Q: The target is a STAS domain-containing protein from Rhodococcus: MTVSDFTDVRSTAPARRHSIGIESYSPDLTVVRAVGELDMSARADLVNALDGALRGNAVVLLDLSAVDFMYSGAASVIVDAVERSDGRVEVFAPTRPARRVLDAVGASFIGEDPSAR

The starting nanobody, numbered sequentially along its chain, is: QVQLVESGGGLVQPGGSLRLSCAASGIIYGPNYMGWYRQAPGKQRELVARSSRRGSTYYADSVKGRFTISRDNDKSTVYLQMNSLKPEDTAVYYCNIIGFLLDSGEPFTSWGQGTQVTVSS

Predicted starting complex, target first:
């Protein structure tokens, strides 16, 4: 497994359990999609993806819908990106694992639960 | 298919005020941005103000302190209160939404047809 949508390292080290991609949908919209388990190994990738997405003037939608697990450091990276973006980052976190950690670090920017309707 | 309907434009003297409204068709669930762009004749469209569903806001430097964006999420409506209007604020103002479709996860954008704001003495 190489660098693809779902990167997996199959050596004697633990398999990488996440992927993070950037998709530019228009001049006004960039989507950052995270998939899998955002543990400590995902921190640098998440920082790089969010920094890259924020270099322009586009709205950044951070899609966490496929995230199964999130450690508190990843949530802190997201909170920092939202705070320094001057309102350009919006977070889609419909799953309970991601929402609980984001709530625990005080992320008031989390959108409404999609299932509430 | 989200449709946006703007209202509230018109002719006003310098120093005056207007309030724009933009209603989206149906309720928009999940994260989204609703906001206002403007385009004067011969110029590029520019972002004026934008608000996330949870109330995070952005303002262009040229309107900070004079314009206020607000939202009524229950009505899927965004407002732009424009005070201390200047001739350079004259433009067609377009409502915009950017978000995710809940059933597919697909990102989307949509634009209103625009409402004219004219500031002249």
């Amino acid at each position: 497994m190489t660098v693809s949508d779902f990167t997996d390292v199959r050596s004697t080290a633990p398999a990488r359990r996440h992927s993070i991609g950037i998709e530019s949908y228009s001049p006004d919209l960039t989507v950052v999609r995270a998939v899998g388990e955002l543990d400590m190994s995902a921190r640098a990738d998440l920082v790089n993806a969010l920094d890259g997405a924020l270099r322009g003037n586009a709205v950044v939608l951070l899609d966490l819908s496929a995230v199964d697990f999130m450690y508190s450091g990843a949530a802190s990276v997201i909170v920092d990106a939202v705070e320094r973006s001057d309102g350009r980052v919006e977070v889609f976190a419909p799953t309970r694992p991601a929402r609980r950690v984001l709530d625990a670090v005080g992320a008031s920017f989390i959108g409404e639960d999609p299932s509430a309707r | 298919q989200v449709q946006l309907v703007e209202s509230g434009g018109g002719l006003v003297q310098p120093g005056g005020s207007l309030r724009l409204s933009c209603a989206a068709s149906g309720i928009i669930y999940g994260p989204n941005y609703m906001g206002w762009y403007r385009q004067a004749p011969g110029k590029q469209r520019e972002l004026v103000a934008r608000s996330s569903r949870r109330g995070s806001t952005y303002y262009a430097d040229s309107v900070k302190g004079r314009f206020t964006i607000s939202r009524d999420n229950d009505k899927s409506t965004v407002y732009l209160q424009m005070n201390s209007l200047k001739p350079e604020d004259t433009a067609v103002y377009y409502c915009n939404i950017i978000g995710f479709l809940l059933d597919s996860g697909e990102p989307f954008t949509s634009w209103g047809q625009g409402t004219q704001v004219t500031v002249s003495s």

A: All structures and outcomes here are computed predictions, with no experiment behind them.

Q: The first trial combines G to Y at position 30, N to L at position 32 and T to H at position 109. Would this variant lose grip on the target?

A: Yes, its predicted grip loosens greatly. These CDR1 and CDR3 positions start with little or no target contact, and the variant has no reliable modelled placement, so the cause is unclear.

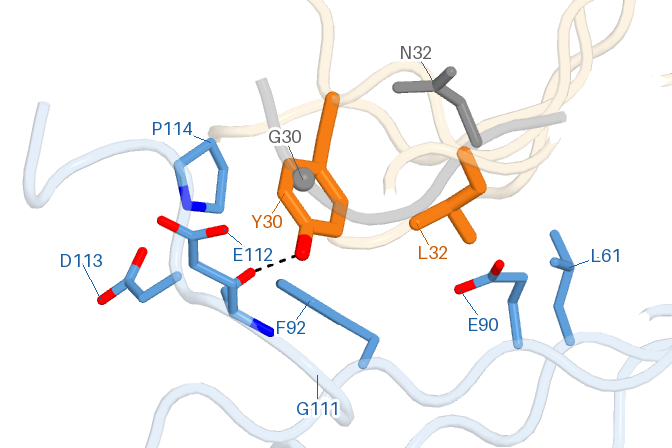
G to Y at position 30 and N to L at position 32 near target L61, E90 and F92, with old side chains gray, new ones orange and target residues blue. Only one of the repeated predictions is pictured each time, with dashes for its possible hydrogen bonds; a bond that most other predictions lack is treated as absent in the text.

Q: Any benefit from Y to L at position 33, L to V at position 102 and P to A at position 107?

A: None; together they are a predicted liability. In CDR1, Y33 lies against target V59, L61, G87, R88 and E90 and hydrogen-bonds to the backbone there. Leucine keeps only V59 and E90. In CDR3, V102 gains target F92, but A107 loses L29 and V31. Reduced packing probably hurts.

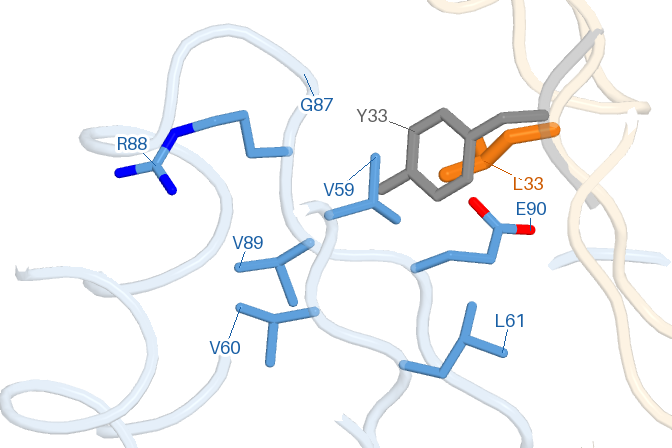
Y to L at position 33 beside target V59, L61 and E90.

Q: In which direction do R to D at position 50, R to M at position 54 and I to L at position 98 push binding?

A: Sharply downward, in the prediction. The original residues touch target V59, G111 and L29, while the variant cannot be placed confidently. No single replacement can be blamed.

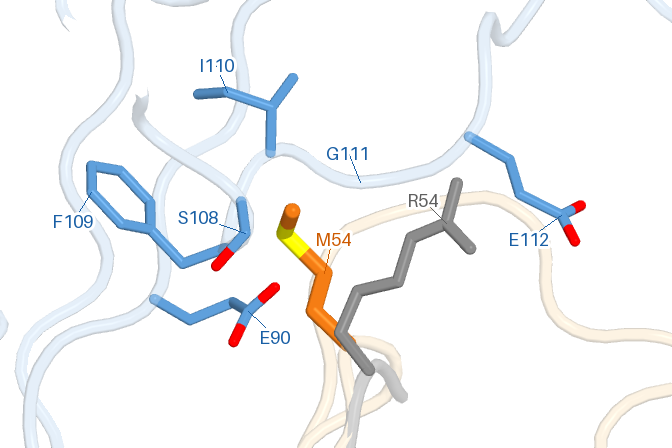
R to M at position 54, overlaid on the earlier pose, near target E90, F109 and G111.

Q: True or false: T to E at position 109 alone would outperform the baseline.

A: False, they are predicted to roughly tie. Threonine grazes target L29. Glutamate hydrogen-bonds to target S26 but sits near the negative D28, so attraction and repulsion may cancel.

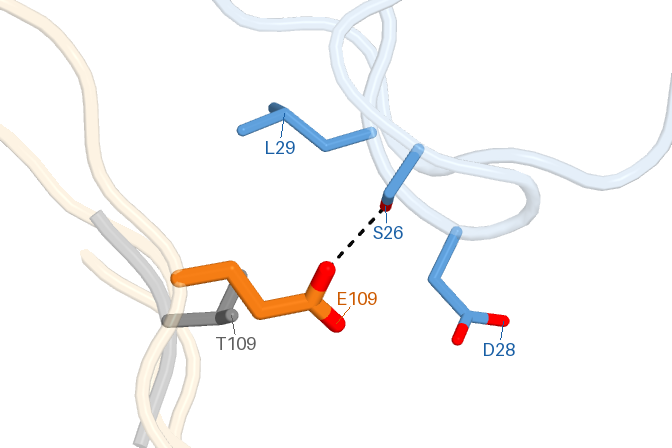
T to E at position 109 beside target S26, D28 and L29.

Q: Would R to L at position 54 loosen the grip?

A: No, the modelled grip stays about the same. This CDR2 residue trades target G111 for E90 and S108 through I110, while binder Y33 loses a hydrogen bond to G87. The added contact brings no clear gain.

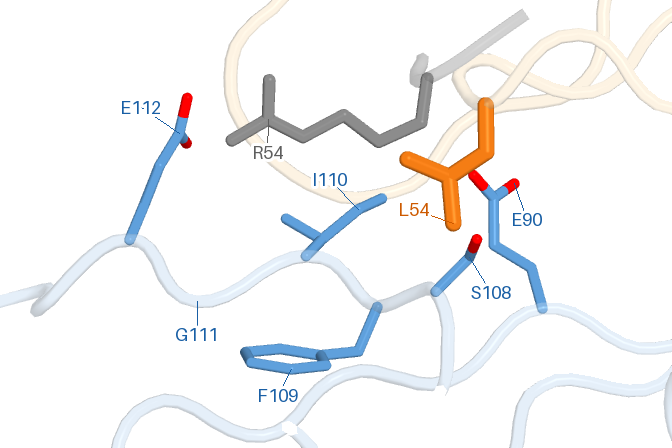
R to L at position 54 near target E90, F109 and I110.

Q: Any benefit from L to M at position 102?

A: No real benefit or harm is expected. Leucine brushes target F92, whereas the longer methionine rests on F92 and S115. Extra packing here apparently matters little.

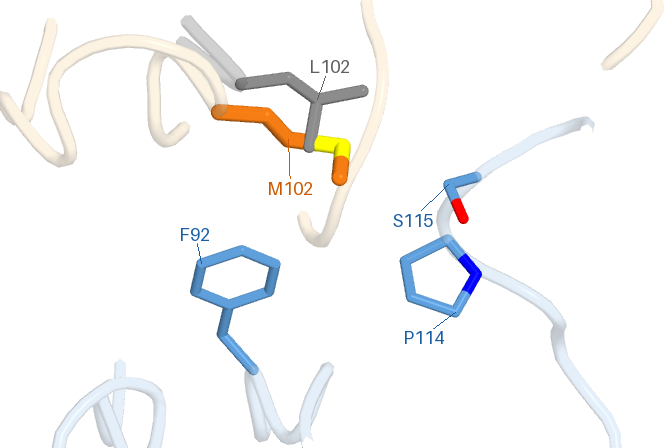
L to M at position 102 beside target F92 and S115.

Q: Which way does P to A at position 107 push binding on its own?

A: Downward, by prediction. Proline nestles against target Y25, L29 and V31, while alanine only skims V31. The ring probably covers this hydrophobic patch and may also stiffen CDR3.

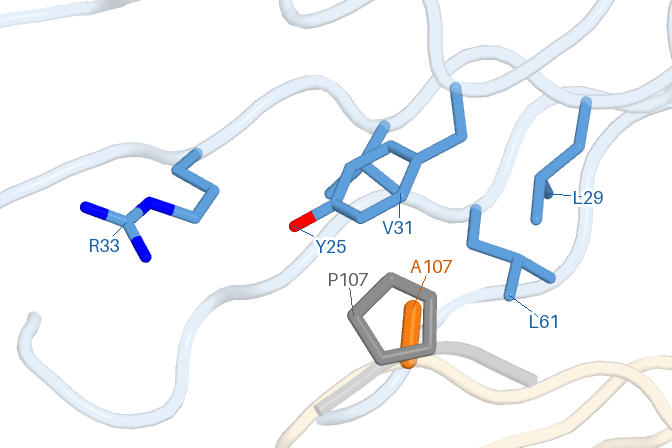
P to A at position 107 beside target Y25, L29 and V31.

Q: True or false: combining Y to F at position 33, G to N at position 105 and T to E at position 109 would beat the baseline.

A: True, it is predicted to, and this becomes the baseline. F33 gives up tyrosine's hydrogen bonds but keeps target V59, L61, R88 and E90. In CDR3, the N105 backbone bonds to target R33, and E109 again reaches S26. This trial alone cannot divide the credit.

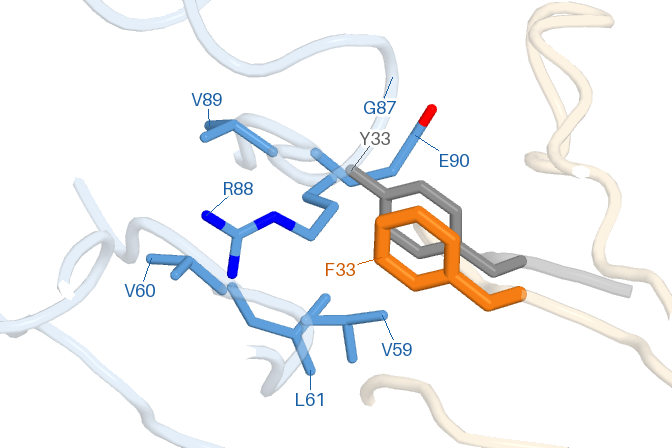
Y to F at position 33 beside target V59, L61, R88 and E90.

Q: Would going back, F to Y at position 33, cost grip?

A: Yes, the predicted grip loosens, although hydrogen bonds to the target backbone from G87 to E90 return. That isolates phenylalanine as helpful. Perhaps those bonds do not repay the cost of stripping water from the hydroxyl.

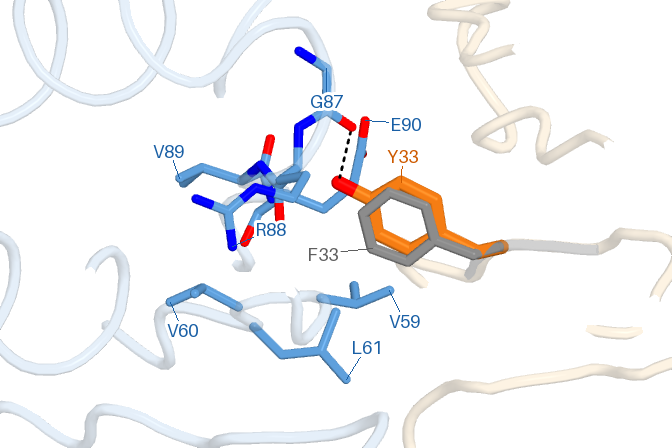
F to Y at position 33 beside target V59, L61 and G87 through E90.

Q: Any benefit from N to L at position 32, R to I at position 53 and P to E at position 107?

A: None; the set is a large predicted liability. L32 and I53 gain contact with target I110, and E107 forms a salt bridge with target R33. However, E107 also approaches the like-charged D63, binder P31 loses E90 and F92, and binder F33 loses L61. Disturbed packing and repulsion may both contribute.

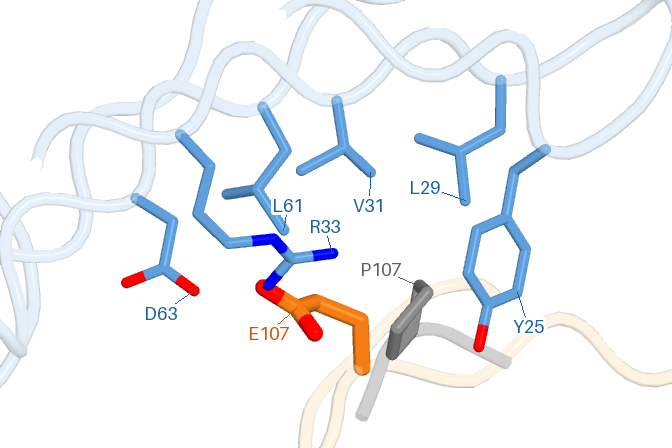
P to E at position 107 near target Y25, V31, R33 and D63.

Q: Where does R to Y at position 50 send binding?

A: Steeply downward in the model. Both side chains touch target V59, and binder S52 loses its packing against E90. That hardly explains so large a drop, though arginine's charge or flexibility may matter.

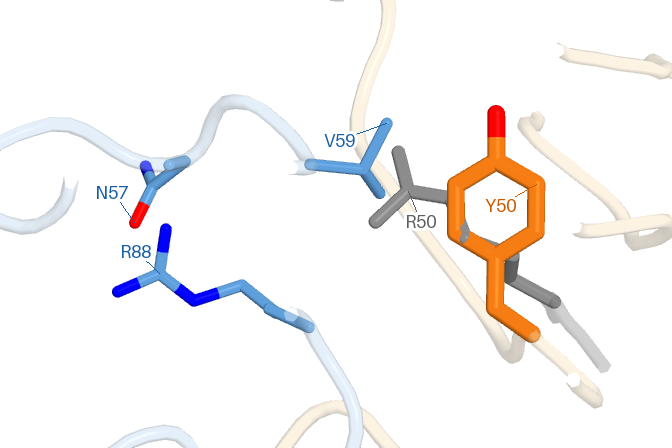
R to Y at position 50 near target N57, V59 and R88.

Q: True or false: G to I at position 99 would outperform the baseline.

A: False, the prediction is a near tie. Either residue at this CDR3 position only grazes target L61, so the added bulk seems to find little to hold.

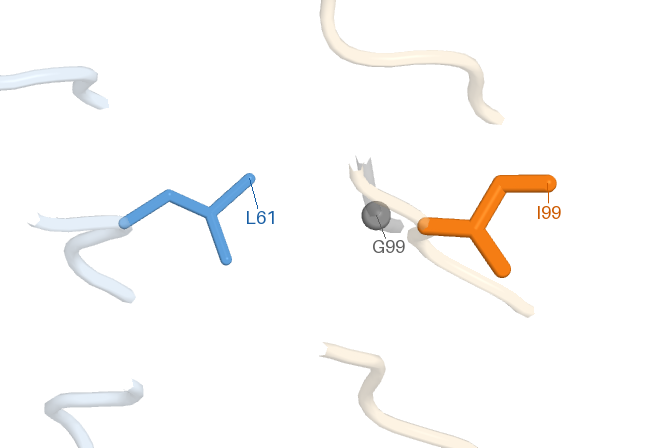
G to I at position 99 near target L61.

Q: Would S to N at position 52 weaken the hold?

A: No, the predicted hold tightens, making this the baseline. Asparagine keeps serine's hydrogen bond to target E90 and adds one to the G87 backbone, plausibly because its longer amide can span both. Meanwhile, binder N105 exchanges its bond to target R33 for contact with F92.

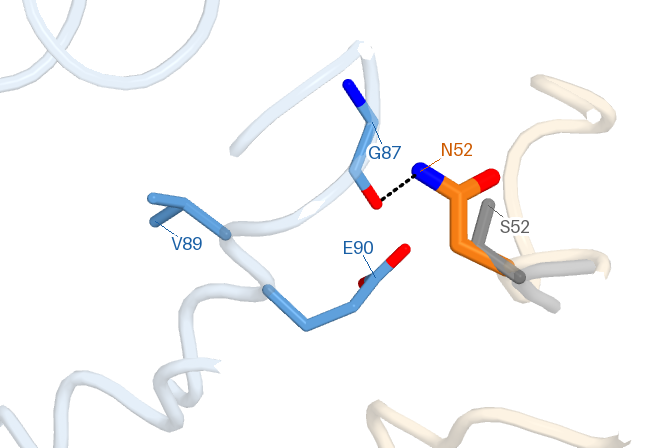
S to N at position 52 beside target G87, V89 and E90.

Q: Any benefit from N to G at position 32?

A: The prediction shows neither benefit nor harm. Asparagine only brushes target E90 in this baseline, and glycine skims L61 and E90, so there is probably little to lose.

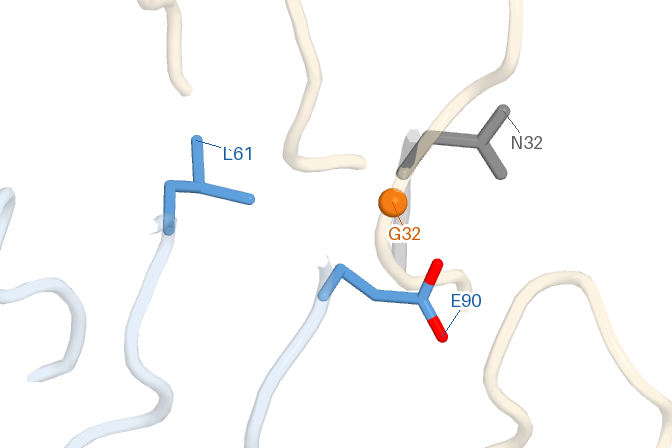
N to G at position 32 near target L61 and E90.

Q: In which direction do F to I at position 33, R to L at position 54 and F to Y at position 100 move binding?

A: Far downward, as modelled. I33 loses target L61, R88 and V89. L54 forfeits the salt bridge to target E90 and backbone bond to V89 that arginine makes in this baseline. Y100 keeps phenylalanine's partners, target L61, D63 and F92. The contacts point toward the first two replacements, but neither is isolated.

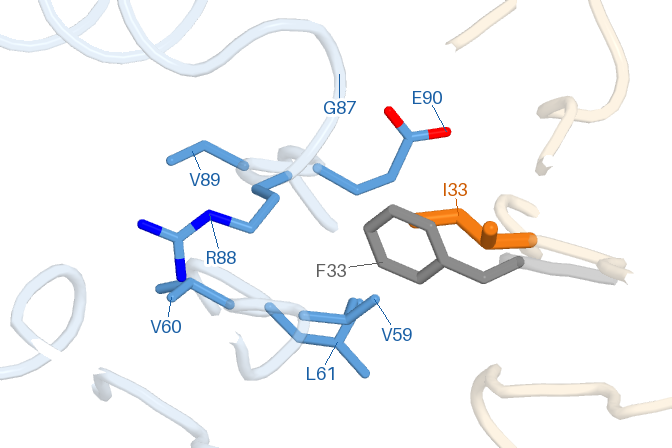
F to I at position 33 beside target V59, L61, R88 and E90.

Q: True or false: L to R at position 102 would beat the baseline.

A: True, it is predicted to, and it is kept. Leucine has no stable contact in this baseline, and arginine only just reaches target S115 and A116. The gain may be indirect: in CDR1, Y29 picks up target F92 and N32 engages L61 and E90, while P31 lets go of E90 and F92.

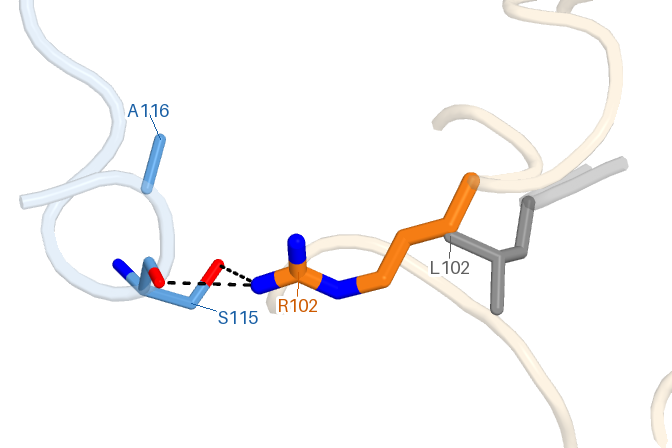
L to R at position 102 near target S115 and A116.

Q: Which design is best overall?

A: That one, predicted to bind far better than the start, with a confidently modelled interface. It carries Y to F at position 33, S to N at position 52, L to R at position 102, G to N at position 105 and T to E at position 109.

Its sequence is: QVQLVESGGGLVQPGGSLRLSCAASGIIYGPNFMGWYRQAPGKQRELVARSNRRGSTYYADSVKGRFTISRDNDKSTVYLQMNSLKPEDTAVYYCNIIGFLRDSNEPFESWGQGTQVTVSS

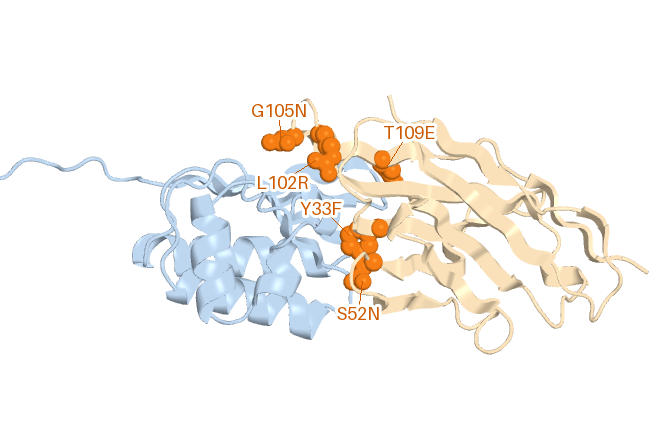
The final complex, target pale blue and binder pale orange, with side chains that differ from the start as orange spheres.

Q: What does this target want from a binder?

A: The predictions favor hydrophobic cover for its strands. Binder F33 lies over target V59 and L61, I98 over L29 and L61, F100 over L61 and F92, and P107 over Y25 and V31. Single replacements support phenylalanine at position 33 and proline at position 107, while I98 and F100 are never changed alone.

Around target E90 and the neighboring backbone, they favor hydrogen-bond donors, notably binder N52. Binder R54 also bonds there, though leucine ties with it in the starting design. Arginine is preferred at positions 50 and 102, for reasons the contacts leave uncertain.

They argue against tyrosine at positions 33 and 50 and alanine at position 107, with weaker evidence, from combined replacements, against aliphatic residues at position 33 and glutamate at position 107. Extra hydrophobic bulk at position 99 or 102 brings no predicted gain, and added hydrogen bonds do not guarantee one.